Mutating a minibinder against a RelE/StbE family toxin

The target was a type II toxin-antitoxin system mRNA interferase toxin of the RelE/StbE family, from Caerostris.

Target sequence, possibly a single domain: MAPLLEIRWERQKIAKQLRTYPPKIRRAFERSLDKIRRDPFQKPLKGHLKGLYSVRANRSYRIVYTYDKTSVVVRGIGDHKDVY

Starting binder sequence: NPSESFSEEARIAARGFRRLLRELAKDNPSPEIREIARAALRRAKSDDEVLRLARSGGLTETLSALEADPGLSPDQRPQVELIHYIFSALAAQ

Predicted complex (target, then binder):
């Protein structure tokens, strides 16, 4: 049985950004991070973002990421209007 | 229970694999890769059948061929690599 993927941050500022959100929003991001650690096979992005994936944290917020055999690498978080 | 001990992560990978195979069968630029994907889909018509094949080592050649394909799109390459890793771990148990 393969282990859960680790969360890694492309840049440390993204992890710091997560901590600046209100607690309700932080928990939504954390639940979505737990989800993609087990199921990284989410929506692939297209165009100039091809090779990246996105998942909703809630109605407004998204996580943009890549992954390999050991890790989910978070490339961005934020409002869907801004994160791409 | 005869249904086995497959983890949720393995079941997720099996579902992802069948989705990936359908994409490859439809759109991959290589006729050989399209046929490899179609043949794998004929051998494993459910997530459980995928997992049984993976545990027995029966998908090793398929996954090696897919991983070697230079025509994988940027979103497909990490999928193939992770699925190959997971299924190799199943076969080693």
């Amino acid at each position: 049985m393969a282990p859960l993927l680790e969360i890694r941050w492309e840049r440390q500022k993204i992890a710091k950004q997560l901590r600046t959100y209100p607690p309700k929003i932080r928990r939504a991001f954390e639940r979505s991070l737990d989800k993609i650690r087990r199921d990284p096979f989410q929506k692939p992005l297209k165009g100039h973002l091809k090779g990246l994936y996105s998942v909703r944290a809630n109605r407004s917020y998204r996580i943009v990421y890549t992954y390999d055999k050991t890790s989910v690498v978070v490339r961005g978080i934020g409002d869907h209007k801004d994160v791409y | 229970n005869p249904s086995e001990s497959f983890s949720e992560e393995a079941r997720i990978a099996a579902r992802g694999f069948r989705r990936l195979l359908r994409e490859l069968a439809k759109d991959n630029p290589s006729p050989e890769i399209r046929e490899i994907a179609r043949a794998a889909l004929r051998r494993a018509k459910s997530d459980d059948e995928v997992l049984r094949l993976a545990r027995s080592g029966g998908l090793t050649e398929t996954l090696s061929a897919l991983e070697a394909d230079p025509g994988l799109s940027p979103d497909q390459r990490p999928q193939v690599e992770l699925i190959h890793y997971i299924f190799s771990a199943l076969a080693a148990q």

All structures and binding outcomes here were predicted by computer, and none was measured.

Round 1 tried Pro78Val in the binder's fifth helix, where the proline rested against the target's Tyr67. By the model, the variant was far less likely to bind than the starting design. It had no reliable pose to inspect, but proline often suits the first turn of a helix, and its ring may have set the local shape.

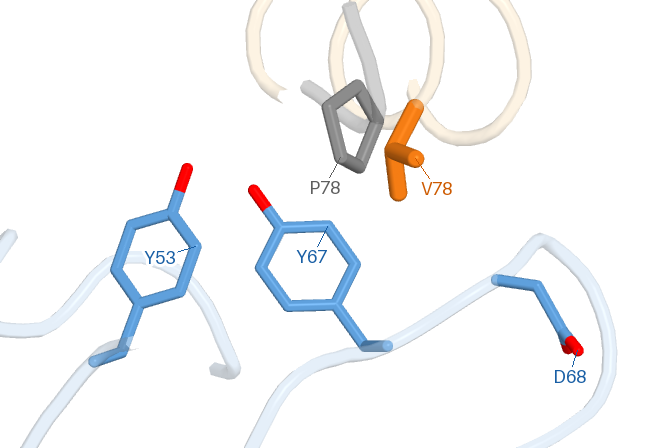
Pro78Val, with the old side chain in gray, the new one in orange, and target Tyr53, Tyr67 and Asp68 in blue. Each close-up shows one of several predicted models, with close polar atoms joined by dashes; some don't hold up in repeat predictions, and the text doesn't count them.

Round 2 paired Asp75Ser with Gln79Met. Asp75, in the loop before helix 5, touched the target's Pro44 and Tyr53 and made a backbone hydrogen bond to the latter, while Gln79 lay against target Phe41. The model judged this design far more likely to bind, and it became the current lead. Ser75 kept both interactions with Tyr53 but left Pro44, and Met79 stayed on Phe41. Methionine plausibly suited an aromatic ring better than a polar amide did, though either mutation could have supplied the gain.

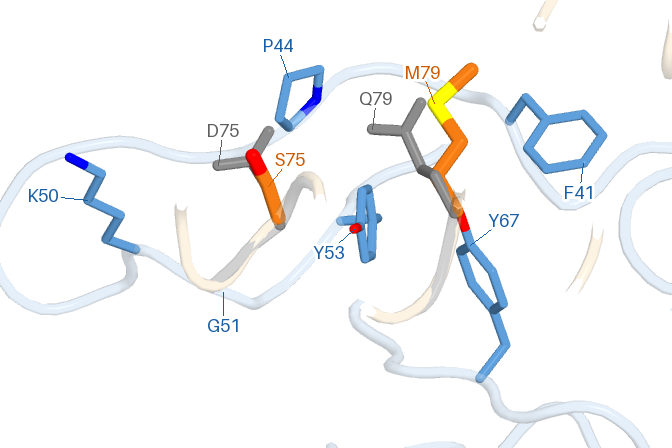
Asp75Ser and Gln79Met among target residues including Phe41, Pro44 and Tyr53.

In round 3, Pro74Trp replaced a loop proline that leaned on target Lys50. Binding became less likely in the model. Yet the tryptophan spread across target Pro44 and the stretch from Lys50 to Tyr53, binder Ser75 reached Pro44, and binder Glu8 gained a salt bridge to target Arg38. These added contacts did not explain the decline; perhaps the loop needed proline's stiffness.

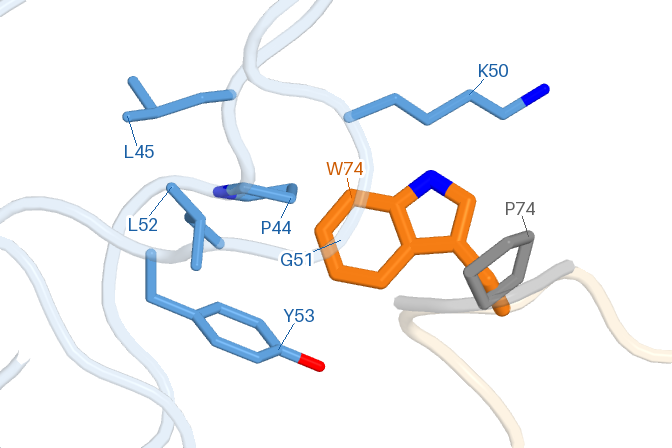
Pro74Trp beside target Pro44, Lys50, Gly51, Leu52 and Tyr53.

Round 4 made Met79Ile, changing the methionine that sat on target Phe41. This left the design far less likely to bind, by the model, with no dependable placement on the target. Both residues are hydrophobic, so shape was the probable cause: isoleucine branches next to the backbone, whereas methionine and the original glutamine are longer and more flexible.

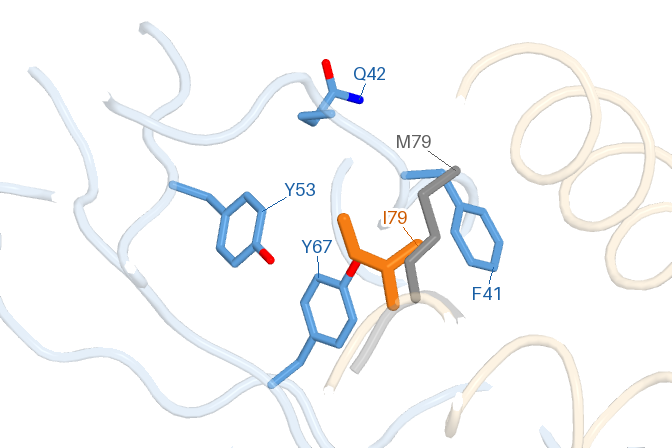
Met79Ile with target Phe41, Gln42, Tyr53 and Tyr67.

Round 5 returned to the proline against target Tyr67, with Pro78Trp. The model rated it far less likely to bind than the current lead and could not settle on a complex. Since small valine and large tryptophan had both fared badly, losing proline seemed more important than the size of its replacement.

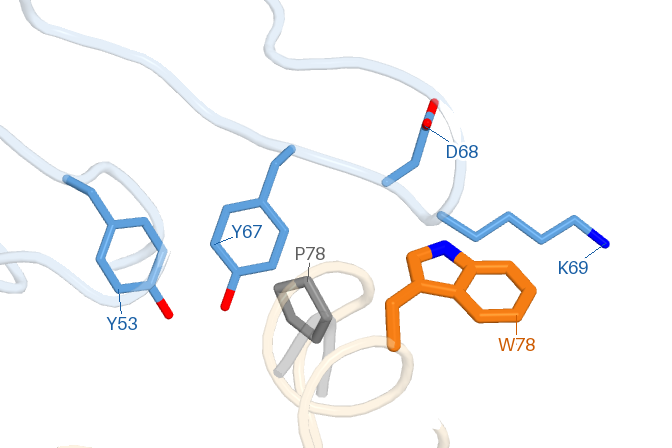
Pro78Trp near target Tyr53, Tyr67, Asp68 and Lys69.

Pro74Ser and Gln76Ile came together in round 6. Pro74 contacted target Lys50, and Gln76, at the start of helix 5, only grazed target Tyr53. The pair was predicted to be far less likely to bind. No trustworthy pose emerged. A looser loop would fit the earlier result at position 74, but the isoleucine could also have been responsible.

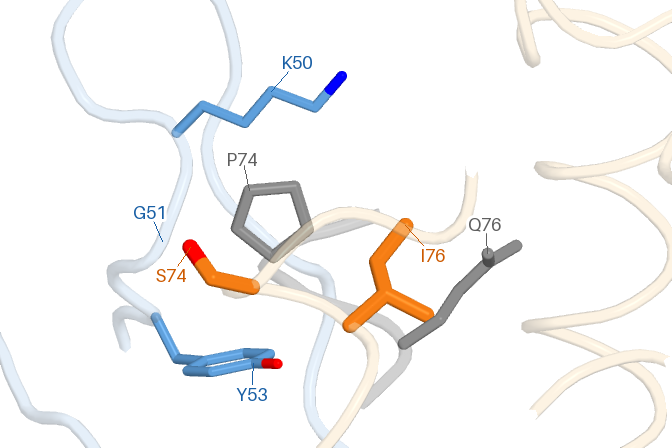
Pro74Ser and Gln76Ile alongside target Lys50, Gly51 and Tyr53.

Round 7 removed two negative charges through Glu9Asn and Glu81Ala. Glu9, in helix 1, formed a salt bridge with target Arg38, and Glu81, in helix 5, brushed target Lys69. By the model, binding was far less likely. Asn9 made only faint contact with target Pro3, Leu4 and Arg38, while Ala81 still just reached Lys69. Giving up a salt bridge for so little may have hurt, although neither mutation was tested alone.

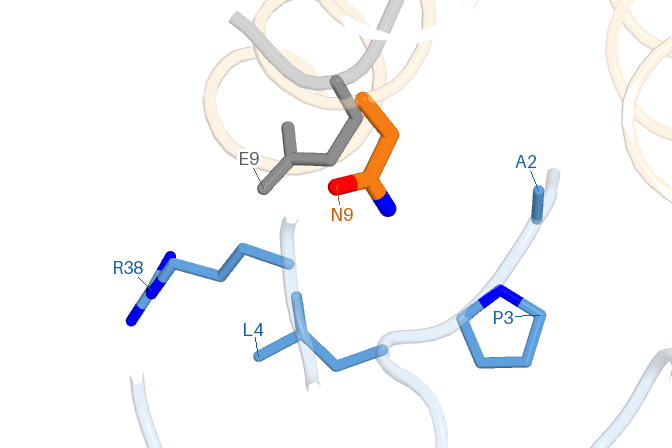
Glu9Asn facing target Ala2, Pro3, Leu4 and Arg38.

Round 8 combined Met79Val and Ile86Tyr in helix 5, at positions touching target Phe41 and Ala2, respectively. The variant came out far less likely to bind in the model, and its position on the target was uncertain. Valine shares isoleucine's early branch, so it may have repeated the problem of round 4, with the tyrosine's share unknown.

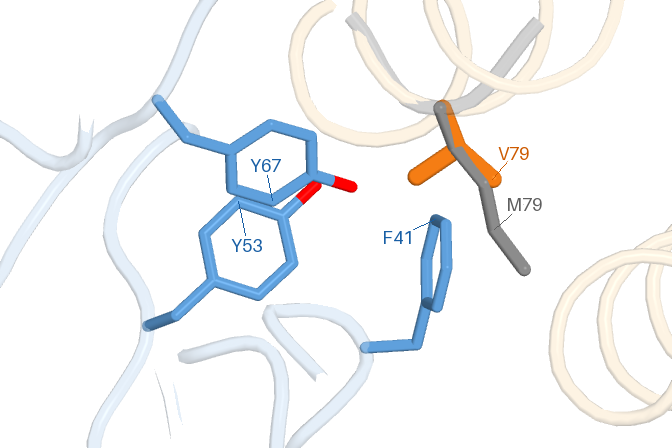
Met79Val with target Phe41, Tyr53 and Tyr67.

Round 9 introduced Leu82Ser and Gln93Ile. Leu82, in helix 5, nestled among target Leu5, Pro40, Phe41 and Tyr67, whereas Gln93, at the binder's tail, hardly met target Met1. The model found the result far less likely to bind and gave no convincing pose. A small polar serine would fill that hydrophobic patch poorly, making it the likelier, though unproven, cause.

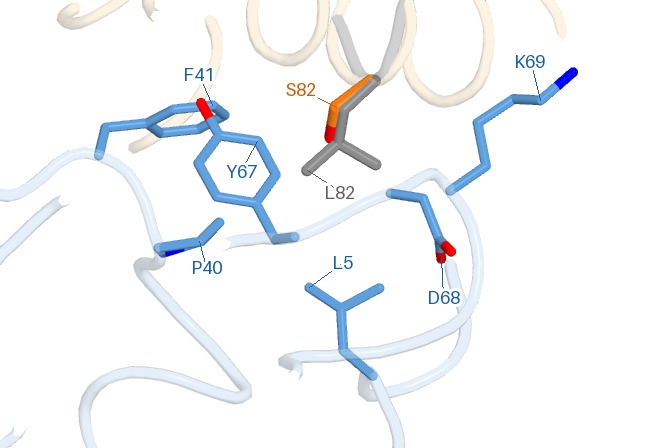
Leu82Ser, laid onto the earlier design's pose, near target Leu5, Pro40, Phe41 and Tyr67.

In round 10, Arg19Met accompanied Pro74Ser. Arg19, in helix 1, donated a hydrogen bond to the backbone of target Phe41, and Pro74 lay on target Lys50. This combination was far less likely to bind, according to the model. Met19 touched Phe41 but could not supply the hydrogen bond, and Ser74 had no consistent partner. The binder shifted, gaining some contacts but losing the hydrogen bond from its Ser75 to target Tyr53, along with the packing of its Pro78 and Tyr85 against target Tyr67 and Lys69. Either mutation might have prompted the move.

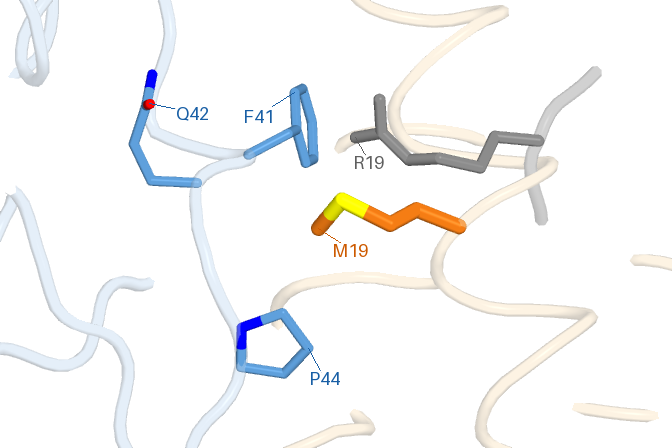
Arg19Met next to target Phe41, Gln42 and Pro44.

Round 11 tested Ile12Gln with Leu82Met. Ile12, in helix 1, pressed against target Asp39 and Phe41, and Leu82 occupied the neighboring hydrophobic patch. Modelled binding became far less likely, and no clear arrangement was found. Added polarity at position 12, the loss of leucine's compact shape at 82, or both could have disturbed the packing around Phe41.

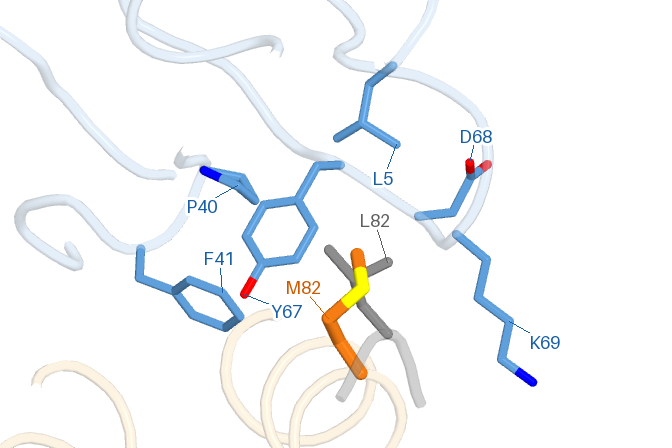
Leu82Met amid target Leu5, Pro40, Phe41 and Tyr67.

Round 12 applied Met79Gln and Leu82Tyr to two helix 5 residues that shared target Phe41. The model considered this design far less likely to bind and could not place it reliably. Glutamine had been compatible with a bound pose in the starting design, so crowding by tyrosine was a reasonable suspicion, though the reversion may have cost something too.

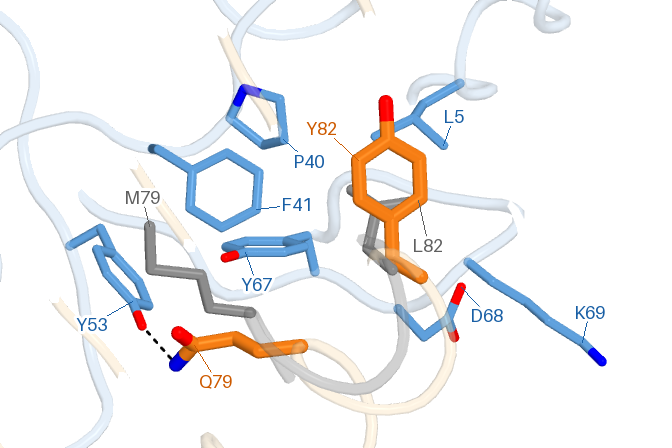
Leu82Tyr and Met79Gln with target Leu5, Pro40, Phe41 and Tyr67.

Round 13 altered helix 1 with Ile12Trp and Arg19Met, replacing the isoleucine on target Asp39 and Phe41 and the arginine bonded to Phe41's backbone. Binding was predicted to be far less likely. Without a credible structure, the effect of tryptophan's bulk could not be separated from that of the missing hydrogen bond donor.

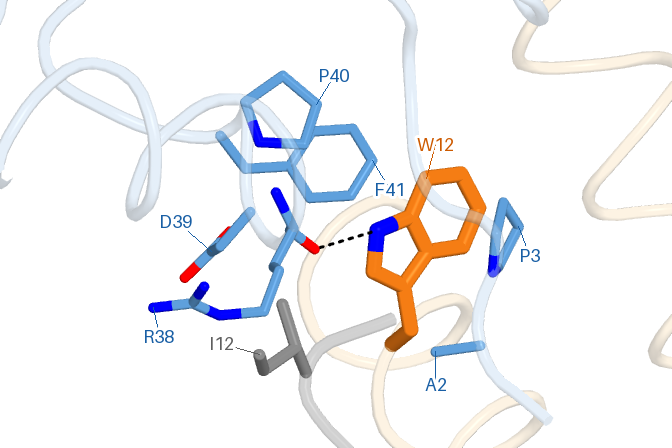
Ile12Trp beside target Arg38, Asp39, Pro40 and Phe41.

Round 14 brought Glu9Arg and Leu21Ala, also in helix 1. Glu9 held the salt bridge to target Arg38, and Leu21 had no lasting contact with the target. The design was more likely to bind, by the model, and took over as the current lead. Arg9 hydrogen-bonded to the backbone of target Ala2 and Pro3 and lay against Pro3 and Leu4, while binder Phe6 and Tyr85 picked up contacts with Ala2. Arginine's reach probably let it engage backbone carbonyls in a way that the short asparagine of round 7 could not. Ala21 stayed off the interface, but an indirect contribution remained possible.

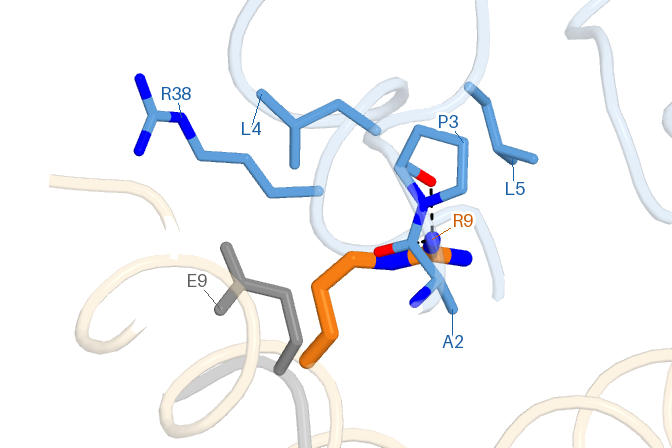
Glu9Arg with target Ala2, Pro3, Leu4, Leu5 and Arg38.

Round 15 made Gly16Ala at a helix 1 position that skimmed target Phe41. The model rated the variant more likely to bind, making it the current lead. The new methyl group packed against Phe41, presumably filling a small gap, and alanine's greater preference for helices may also have steadied the backbone.

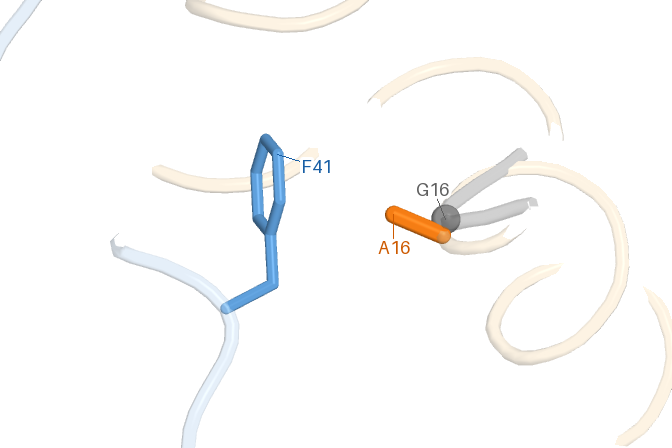
Gly16Ala beside target Phe41.

Round 16 put Pro78Leu at the binder's contact with target Tyr67. It was far less likely to bind in the model and was dropped. Leucine still touched Tyr67, and binder Ala89 reached target Met1, but binder Pro2 lost Met1 and binder Leu82 lost target Leu5. Together with the valine and tryptophan results, this suggested that proline helped position helix 5.

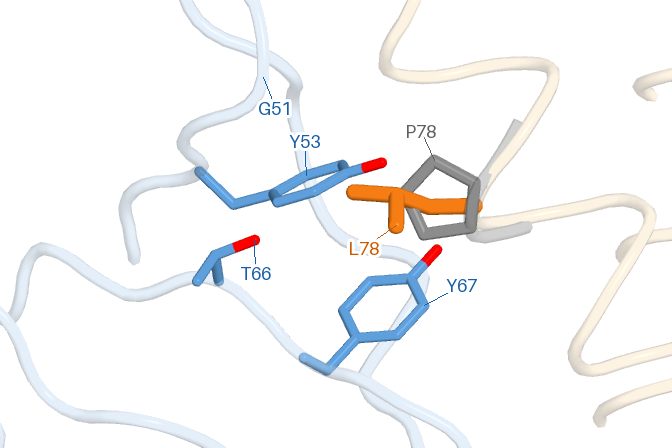
Pro78Leu near target Gly51, Tyr53, Thr66 and Tyr67.

The best design came from round 15 and carried Glu9Arg, Gly16Ala, Leu21Ala, Asp75Ser and Gln79Met. By the model, it was far more likely to bind than the starting design, and its interface was predicted with confidence.

Final binder sequence: NPSESFSERARIAARAFRRLARELAKDNPSPEIREIARAALRRAKSDDEVLRLARSGGLTETLSALEADPGLSPSQRPMVELIHYIFSALAAQ

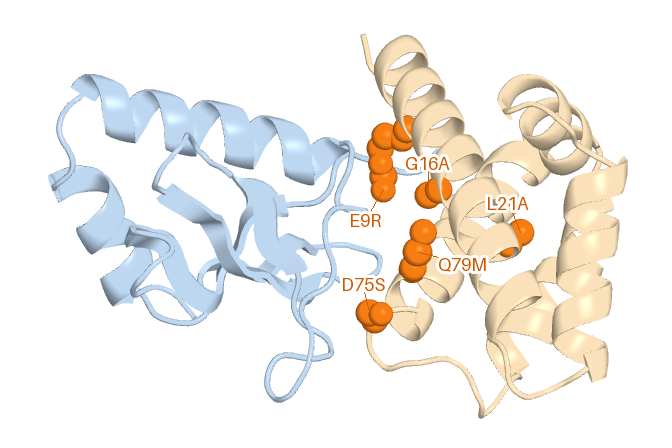
The final complex, with the target in pale blue, the binder in pale orange and the side chains that differ from the start as orange spheres.

The predictions favored a close hydrophobic fit around target Phe41, supplied by binder Ile12, Ala16, Met79, Leu82 and Ile83. Single mutations supported alanine over glycine at 16 and flexible methionine over branched isoleucine at 79. The case for keeping Ile12 and Leu82 rested on paired mutations, and Ile83 was never varied.

Around that center, the favored binder made hydrogen bonds involving backbone atoms: Arg9 to target Ala2 and Pro3, Arg19 to target Phe41, Ser75 to target Tyr53, and Met79 to target Tyr67. Its Glu8 and Arg15 added salt bridges to target Arg38 and Asp39, respectively.

The predictions argued against replacing binder Pro78 or, less firmly, Pro74, and against branching near the backbone at 79. Designs with polar or bulky aromatic replacements at 12 or 82 also fared poorly. Extra contact alone was no guarantee: a tryptophan at 74 touched more of the target yet made predicted binding less likely, while one methyl group beside Phe41 made it more likely.